# Substitutions in a nanobody against a DUF977 family protein

The target is a DUF977 family protein from Enterobacteriaceae.

Target sequence: MEQSLKKRILKYIRIMQPVKLSTLLSDLNIDRESYYAATLFLRQERKIIQAGRFGIFAGDEAYMEWRAKHGRQINNNVP

Starting nanobody, numbered sequentially along the chain: QVQLQESGGGLVQAGGSLRLSCAASGSISSADALGWYRQAPGKQREFVAISEDEGLTYAGSVKGRFTISRDNAKNTVYLQMNSLEPEDTAVYYCNVYDAPFNYWGQGTQVTVSA

Predicted complex (target, then binder):
């Protein structure tokens, strides 16, 4: 049987993004060691983006789309 | 673009200690995460220690023996490794993560002899 904690984590992030790590750990009932062990390659391949205070995203495209909207709101491109 | 250079590896007897350093070419104070990883011959790379805004996380095999730290003024990440075991033999890699960018060093060899 294929069961991958990384598949559970990635599916969760796709639905809940942006989401804080502490919230993810609580909702999935896993610890931080298990998260980091399972997601090493997903994080290395940018399939998971942990953007600090902005939360966790499922990939470059989701993060960059959010950042473009959030950056425009934050920057307000005001001369 | 951040360049990373690890140092401090070498040959040490079991029970000994080493301190690894990772010098960054730029500021690490705003990085989203700092980490150490390792890869033993014939094995996949594994995380060793990660520092991010919600805390510190260690792999179970090194918990209590290894400590990650940083000196922002020197733009340097450290890994203090105590009570070394032959199973700790690996190339150790520094990682600075500033979303979405991963920066990796070239690695430093740690060899622990029985």
């Amino acid at each position: 049987m294929e069961q991958s904690l990384k598949k559970r984590i990635l599916k969760y992030i796709r639905i809940m993004q942006p989401v804080k790590l502490s919230t993810l750990l609580s909702d999935l009932n896993i610890d931080r060691e298990s998260y980091y062990a399972a997601t090493l390659f997903l994080r290395q391949e940018r399939k998971i983006i942990q953007a600090g205070r902005f939360g966790i995203f499922a990939g470059d495209e989701a993060y960059m789309e959010w950042r473009a909207k959030h950056g425009r709101q934050i920057n307000n491109n005001v001369p | 673009q951040v360049q990373l250079q690890e140092s401090g590896g070498g040959l040490v007897q079991a029970g000994g200690s080493l301190r690894l350093s990772c010098a960054a070419s730029g500021s690490i104070s705003s990085a989203d995460a700092l980490g150490w990883y390792r890869q033993a011959p014939g094995k996949q790379r594994e995380f060793v220690a990660i520092s991010e805004d919600e805390g510190l996380t260690y792999a179970g095999s090194v918990k209590g023996r290894f400590t990650i730290s940083r000196d922002n003024a020197k733009n340097t990440v450290y890994l203090q490794m105590n009570s070394l075991e032959p199973e700790d033999t690996a190339v150790y890699y520094c990682n600075v993560y500033d979303a979405p960018f991963n920066y990796w060093g070239q690695g430093t060899q740690v060899t622990v002899s029985a």

However believable they seem, the structures and binding effects described here are computed, not measured.

## Round 1

What does E54N/F101Q, spanning CDR2 and CDR3, do to the starting design?

Prediction: The variant is predicted to bind much more weakly, and no reliable complex emerges. Binder Glu54 originally hydrogen-bonds to the target's Leu21 and Ser22 backbone and to the Ser22 side chain, while Phe101 only grazes target Arg46. Shorter, neutral asparagine may fall short of those bonds, but either substitution could contribute.

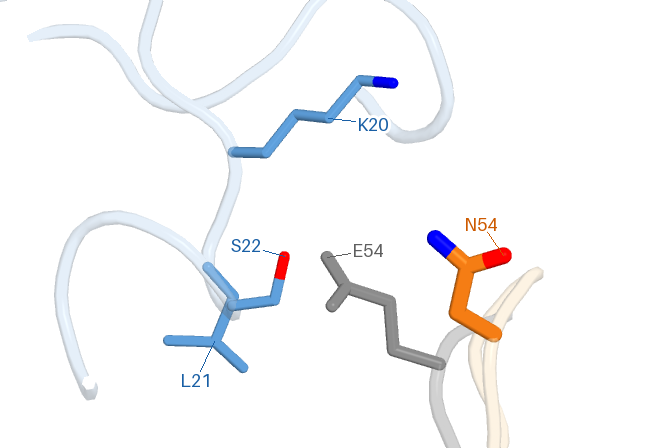
E54N near target Lys20, Leu21 and Ser22, with the old side chain gray, the new one orange and target residues blue. In every panel, a dashed line is a polar contact in that particular model; the text counts only contacts that most of the models share.

## Round 2

How does P100T in CDR3 fare?

Prediction: Predicted binding is far weaker, with no dependable placement on the target. Binder Pro100 rests against target Ile49 and Tyr63, and its backbone hydrogen-bonds to target Arg46. Proline's compact ring probably both fits this spot and holds the loop in shape, which threonine cannot do.

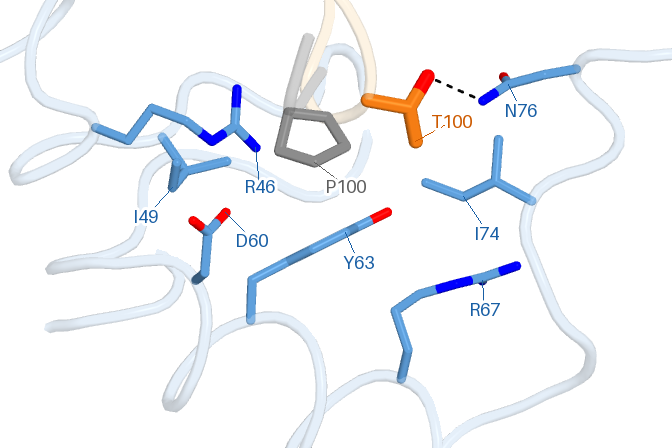
P100T among target residues including Arg46, Ile49 and Tyr63.

## Round 3

What follows from E54L in CDR2?

Prediction: This design is predicted to bind much more weakly, and its position is uncertain. Leucine could supply nonpolar contact with target Leu21, but its side chain cannot accept hydrogen bonds from Leu21 or Ser22. Because the substitution comes alone, it suggests that the carboxylate of binder Glu54 is an anchor.

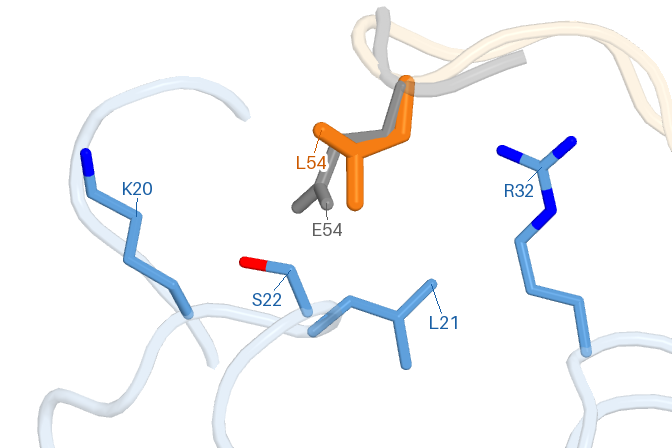
E54L beside target Lys20, Leu21, Ser22 and Arg32.

## Round 4

What is the effect of A99D in CDR3?

Prediction: Predicted binding becomes much weaker, leaving no trustworthy model of the complex. The methyl group of binder Ala99 lies against Ala51 in a target strand. Aspartate is larger and charged, and probably pays for shedding water against that nonpolar surface.

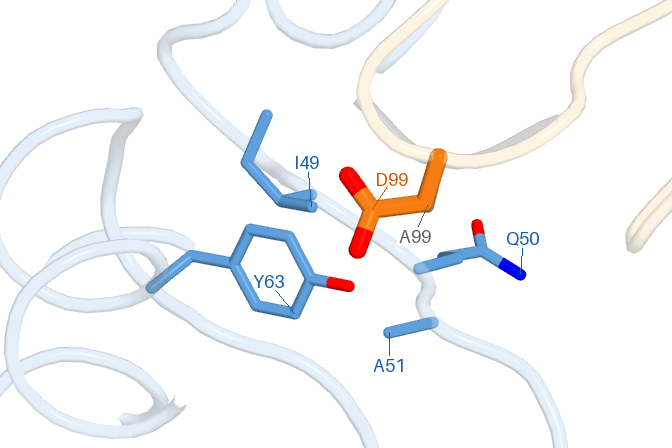
A99D laid onto the earlier design's pose, near target Ile49, Gln50, Ala51 and Tyr63.

## Round 5

How does I50L/F101Y, in CDR2 and CDR3, compare with the incumbent?

Prediction: It is predicted to bind more weakly, and it docks differently. Binder Ile50 sits against target Tyr36, whereas Leu50 meets Met64. Binder position 101 moves from the edge of target Arg46 to Arg72 and Ile74. These new partners reflect the relocation, which this pair alone cannot pin on either substitution.

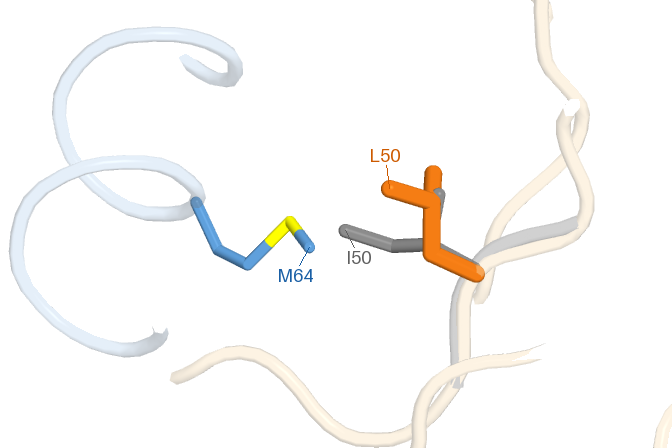
I50L near target Met64, with the old binder laid onto the new pose.

## Round 6

What happens with T57Y/Y97K, also in CDR2 and CDR3?

Prediction: Predicted binding is far weaker, and the docking is unresolved. Binder Thr57 hydrogen-bonds to target Arg32 and nestles against Glu33 and Tyr36, while binder Tyr97 bonds to the target's Gln50 backbone. Tyrosine may crowd the first site, and lysine may be repelled by target arginines near the second, but the effects are not separated.

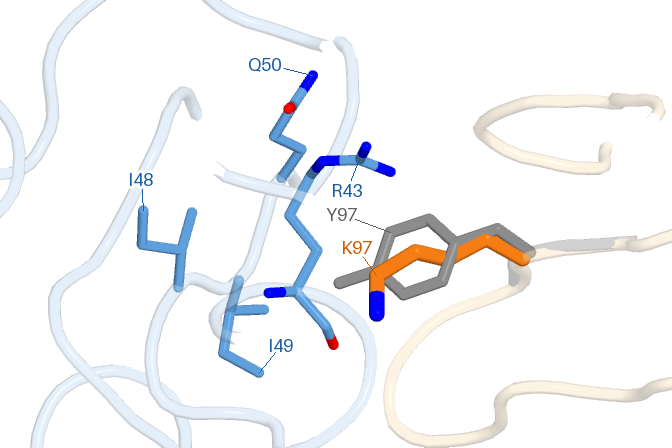
Y97K laid onto the earlier design's pose, near target Arg43, Ile48, Ile49 and Gln50.

## Round 7

What comes of A99V/F101L, both in CDR3?

Prediction: The pair is predicted to bind much more weakly, without a convincing bound arrangement. Valine adds branching where binder Ala99 meets target Ala51, and leucine replaces a ring that only skims target Arg46. Together with A99D, this hints at little room at position 99, although Leu101 may share responsibility.

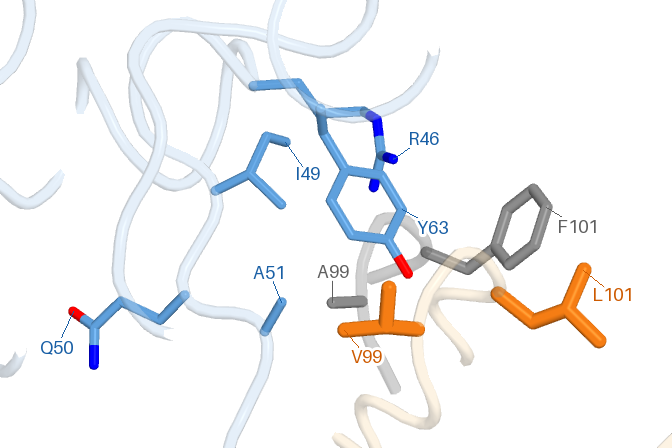
A99V/F101L near target Arg46, Ile49, Gln50, Ala51 and Tyr63.

## Round 8

Where does L34V/E52D, in CDR1 and CDR2, leave the design?

Prediction: Much weaker binding is predicted, with no settled orientation. Binder Glu52 forms a salt bridge with target Arg32 and a hydrogen bond to Tyr36, and aspartate retains its charge. Binder Leu34 has no lasting target contact, so any effect of valine is probably on the nanobody's own structure. The contacts do not explain the loss.

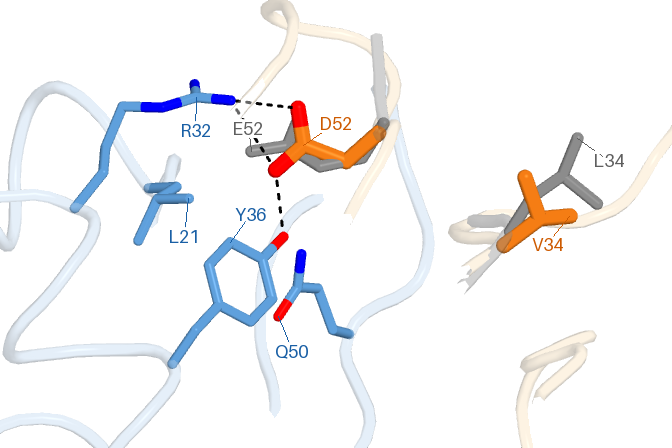
L34V/E52D with target Leu21, Arg32, Tyr36 and Gln50.

## Round 9

How do the neighbouring CDR2 substitutions T57A/Y58T perform?

Prediction: Predicted binding is weaker. Binder Ala57 still touches target Arg32 and Tyr36, but lacks threonine's hydrogen bond to Arg32 and its contact with Glu33. Binder position 58 only brushes target Glu33 before and after. The missing hydroxyl at 57 is a plausible cause, though it is not tested alone.

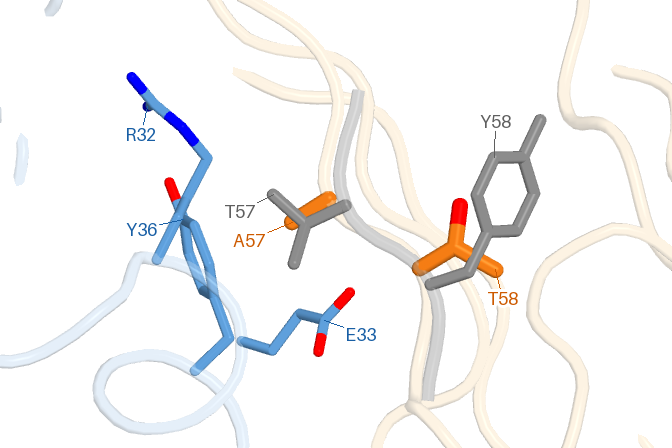
T57A/Y58T beside target Arg32, Glu33 and Tyr36.

## Round 10

What does D53V in CDR2 bring?

Prediction: The variant is predicted to bind more tightly and becomes the incumbent. Binder Asp53 has only glancing contact with target Lys20, Gly52 and Arg53, whereas Val53 settles against Gly52. Glycine leaves its backbone accessible, and a small nonpolar group probably covers it better than a carboxylate with no firm partner.

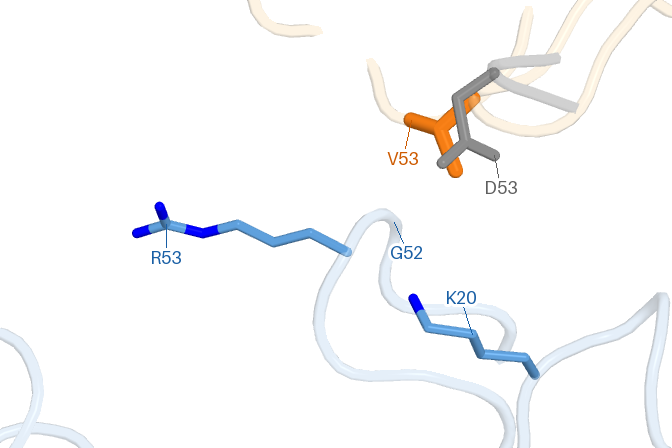
D53V near target Lys20, Gly52 and Arg53.

## Round 11

With Val53 in place, what does I50Y/T57E in CDR2 do?

Prediction: Predicted binding is far weaker, and no credible complex forms. Binder Ile50 and Thr57 both lean on target Tyr36, with Thr57 also hydrogen-bonding to Arg32. Both replacements are larger and may overfill this space. Glutamate could also be repelled by target Glu33.

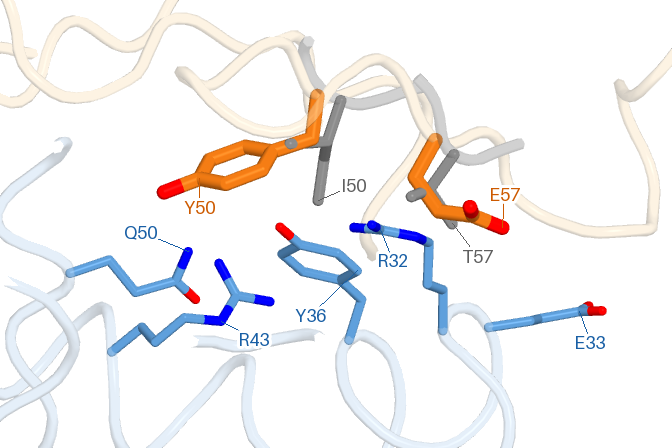
I50Y/T57E among target residues including Arg32, Glu33 and Tyr36.

## Round 12

What difference does L56I in CDR2 make?

Prediction: Predicted binding is essentially unchanged, so Leu56 stays. That binder leucine only grazes target Arg32, and isoleucine makes no persistent contact, while neighbouring Thr57 picks up target Glu33. A peripheral position apparently tolerates this change of shape.

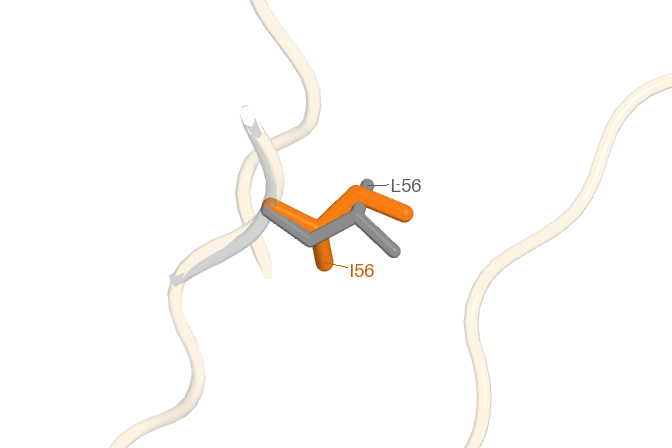
L56I, with no target residue close enough to be drawn.

## Round 13

How does the incumbent respond to D32N in CDR1?

Prediction: It is predicted to bind much more weakly. Binder Asn32 lies against target Ala51 and Gly52 just as aspartate does, and binder Arg45 gains contact with target Leu40. These contacts do not account for the drop. The lost negative charge may matter against an arginine-rich surface.

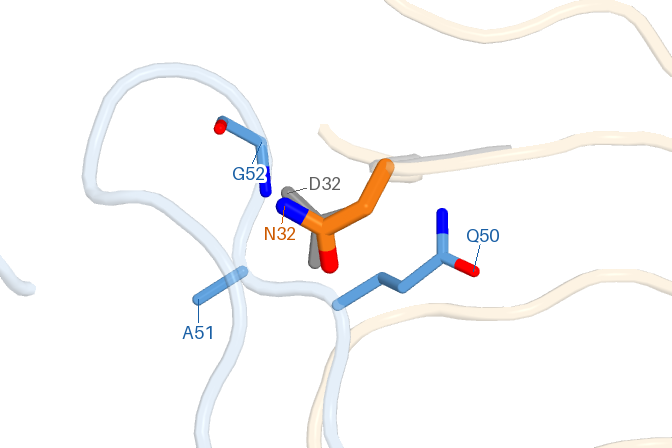
D32N beside target Gln50, Ala51 and Gly52.

## Round 14

What results from I50T/E54F in CDR2?

Prediction: Predicted binding is much weaker, and the nanobody takes up a different position. Binder residue 50 leaves target Tyr36 for Met64. Binder Phe54 finds no regular partner, so glutamate's hydrogen bonds to target Leu21 and Ser22 disappear. This agrees with E54L, though Thr50 may also contribute.

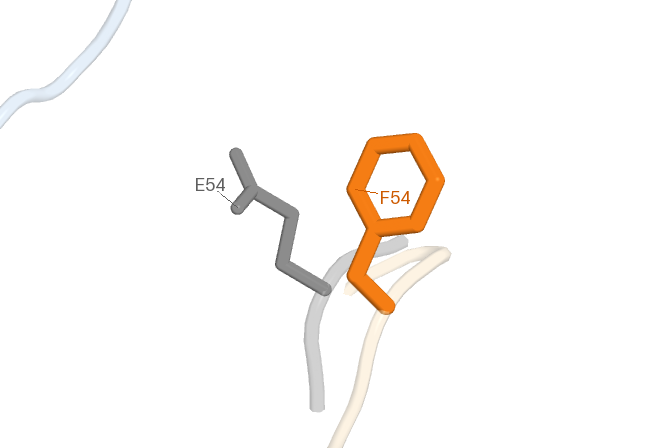
E54F with the old binder laid onto the new pose and no target residue near enough to draw.

## Round 15

What does F101Y in CDR3 do on its own?

Prediction: The variant is predicted to bind about as tightly as the incumbent and is not kept. Either binder ring just skirts target Arg46, so the hydroxyl seems to add little. This points toward I50L as the cause in round 5, although that design lacked Val53.

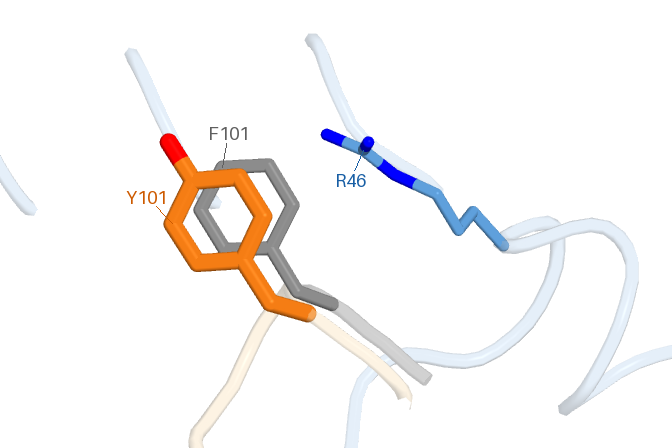
F101Y next to target Arg46.

## Round 16

How does P100F in CDR3 turn out?

Prediction: Far weaker binding is predicted. In the incumbent, binder Pro100 touches target Ile49 and Met64, while phenylalanine reaches Tyr63 and Arg67 instead. The backbone of binder Ala99 gains a hydrogen bond to target Arg46. Since threonine also fares poorly, proline's shape and rigidity seem to matter more than extra nonpolar surface.

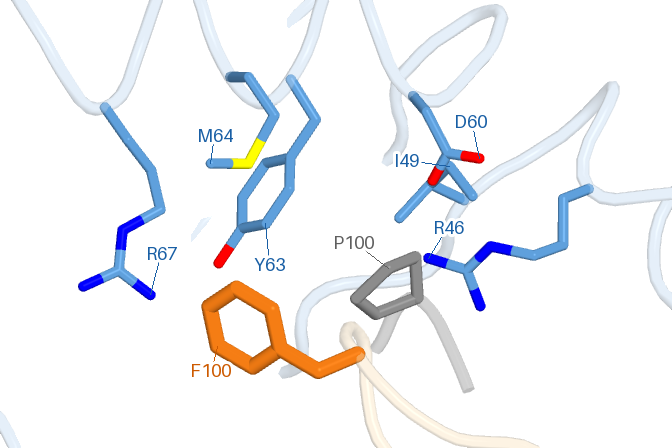
P100F among target residues including Ile49, Tyr63, Met64 and Arg67.

## Round 17

What is the outcome of E52D/N102S, in CDR2 and CDR3?

Prediction: Predicted binding is stronger, and both substitutions join the incumbent. Binder Asp52 preserves the salt bridge to target Arg32 and the hydrogen bond to Tyr36. Binder Ser102 gives up asparagine's faint contact with target Arg43 and Gln44. Elsewhere, binder Thr57 gains target Glu33 and binder Ala99 loses target Tyr63.

A shorter acid may hold the same bonds with less flexibility, but neither substitution can be credited alone. Its tolerance here suggests that L34V, or the different background, explains round 8.

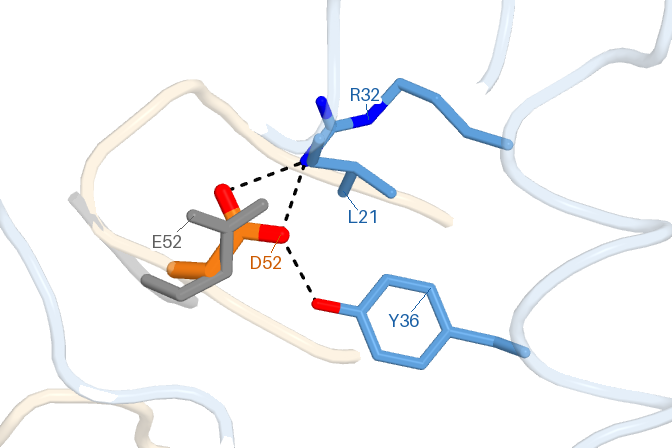
E52D near target Leu21, Arg32 and Tyr36.

## Round 18

What does I50N/L56K in CDR2 do to this incumbent?

Prediction: The design is predicted to bind much more weakly, and its placement is unreliable. Asparagine puts a polar amide where binder Ile50 meets the ring of target Tyr36. Lysine adds positive charge at binder position 56, close to target Arg32. Either mismatch could be responsible.

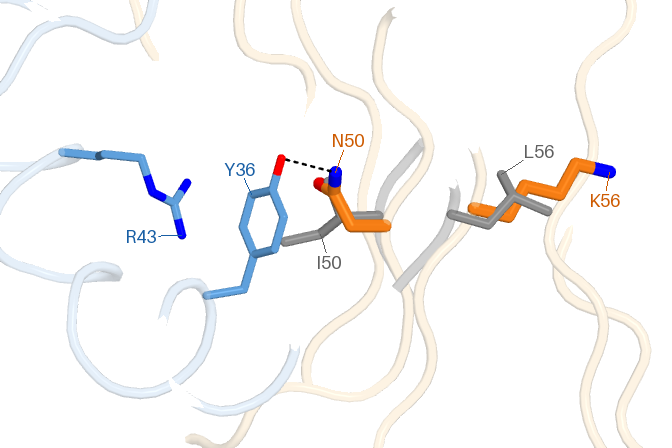
I50N/L56K with target Tyr36 and Arg43.

## Round 19

What happens with Y97D in CDR3?

Prediction: The variant is predicted to bind more tightly and becomes the incumbent. Binder Tyr97's contact and hydrogen bond with target Gln50 vanish, and Asp97 only brushes target Arg46. However, binder Asp32 now meets target Gln50, and binder Ala99 regains target Tyr63. Binder Pro100 trades close contact with target Arg46 and Ile49 for a backbone hydrogen bond to Arg46.

Removing the bulky ring may let the loops settle, and a negative charge may suit the nearby arginine.

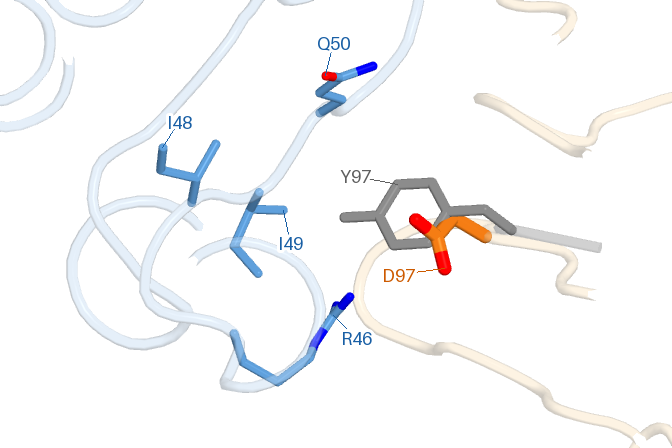
Y97D near target Arg46, Ile48, Ile49 and Gln50.

## The resulting design

The best design carries E52D/D53V/Y97D/N102S. It is predicted to bind much more tightly than the starting nanobody, and its interface is modelled with confidence.

Final sequence: QVQLQESGGGLVQAGGSLRLSCAASGSISSADALGWYRQAPGKQREFVAISDVEGLTYAGSVKGRFTISRDNAKNTVYLQMNSLEPEDTAVYYCNVDDAPFSYWGQGTQVTVSA

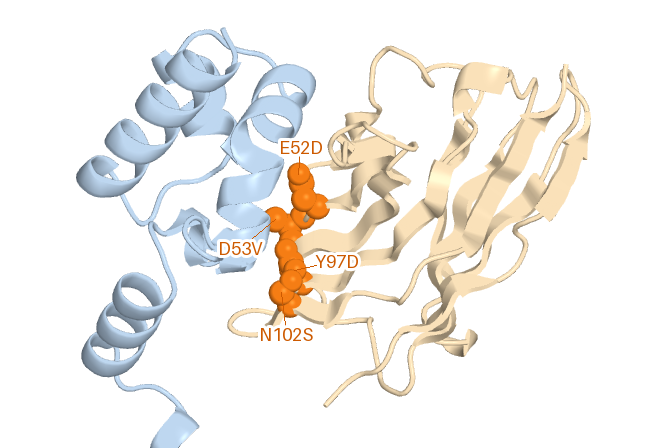
The whole final complex, with the target pale blue, the binder pale orange and side chains that differ from the start as orange spheres.

## What does this target want from a binder?

In CDR2, the predictions favor an acid at 52 for target Arg32 and Tyr36, and glutamate at 54 for target Leu21 and Ser22. They also favor a small nonpolar Val53 over target Gly52. Binder Ile50 and the small, hydroxyl-bearing Thr57 look worth keeping beside target Tyr36, although both were changed only in pairs.

Along the target's Gln50 to Gly52 strand, the predictions favor binder Asp32 and a small Ala99. Binder Pro100 adjoins target Arg46, Tyr63 and Met64, and aspartate is preferred to tyrosine at nearby binder position 97.

The framework supplies the rest of the modelled interface, untested by substitution. Binder Tyr37 meets target Leu40 and Arg43, binder Gln44 meets target Phe41, binder Phe47 covers target Tyr36 and Ala37, and binder Lys63 pairs with target Glu33.

The predictions argue against removing the acids at binder positions 32 and 54 or replacing Pro100. Less certainly, they discourage bulk at 50, 57 and 99 and positive charge near the target's arginines. Conservative changes at 56 and 101 make little predicted difference.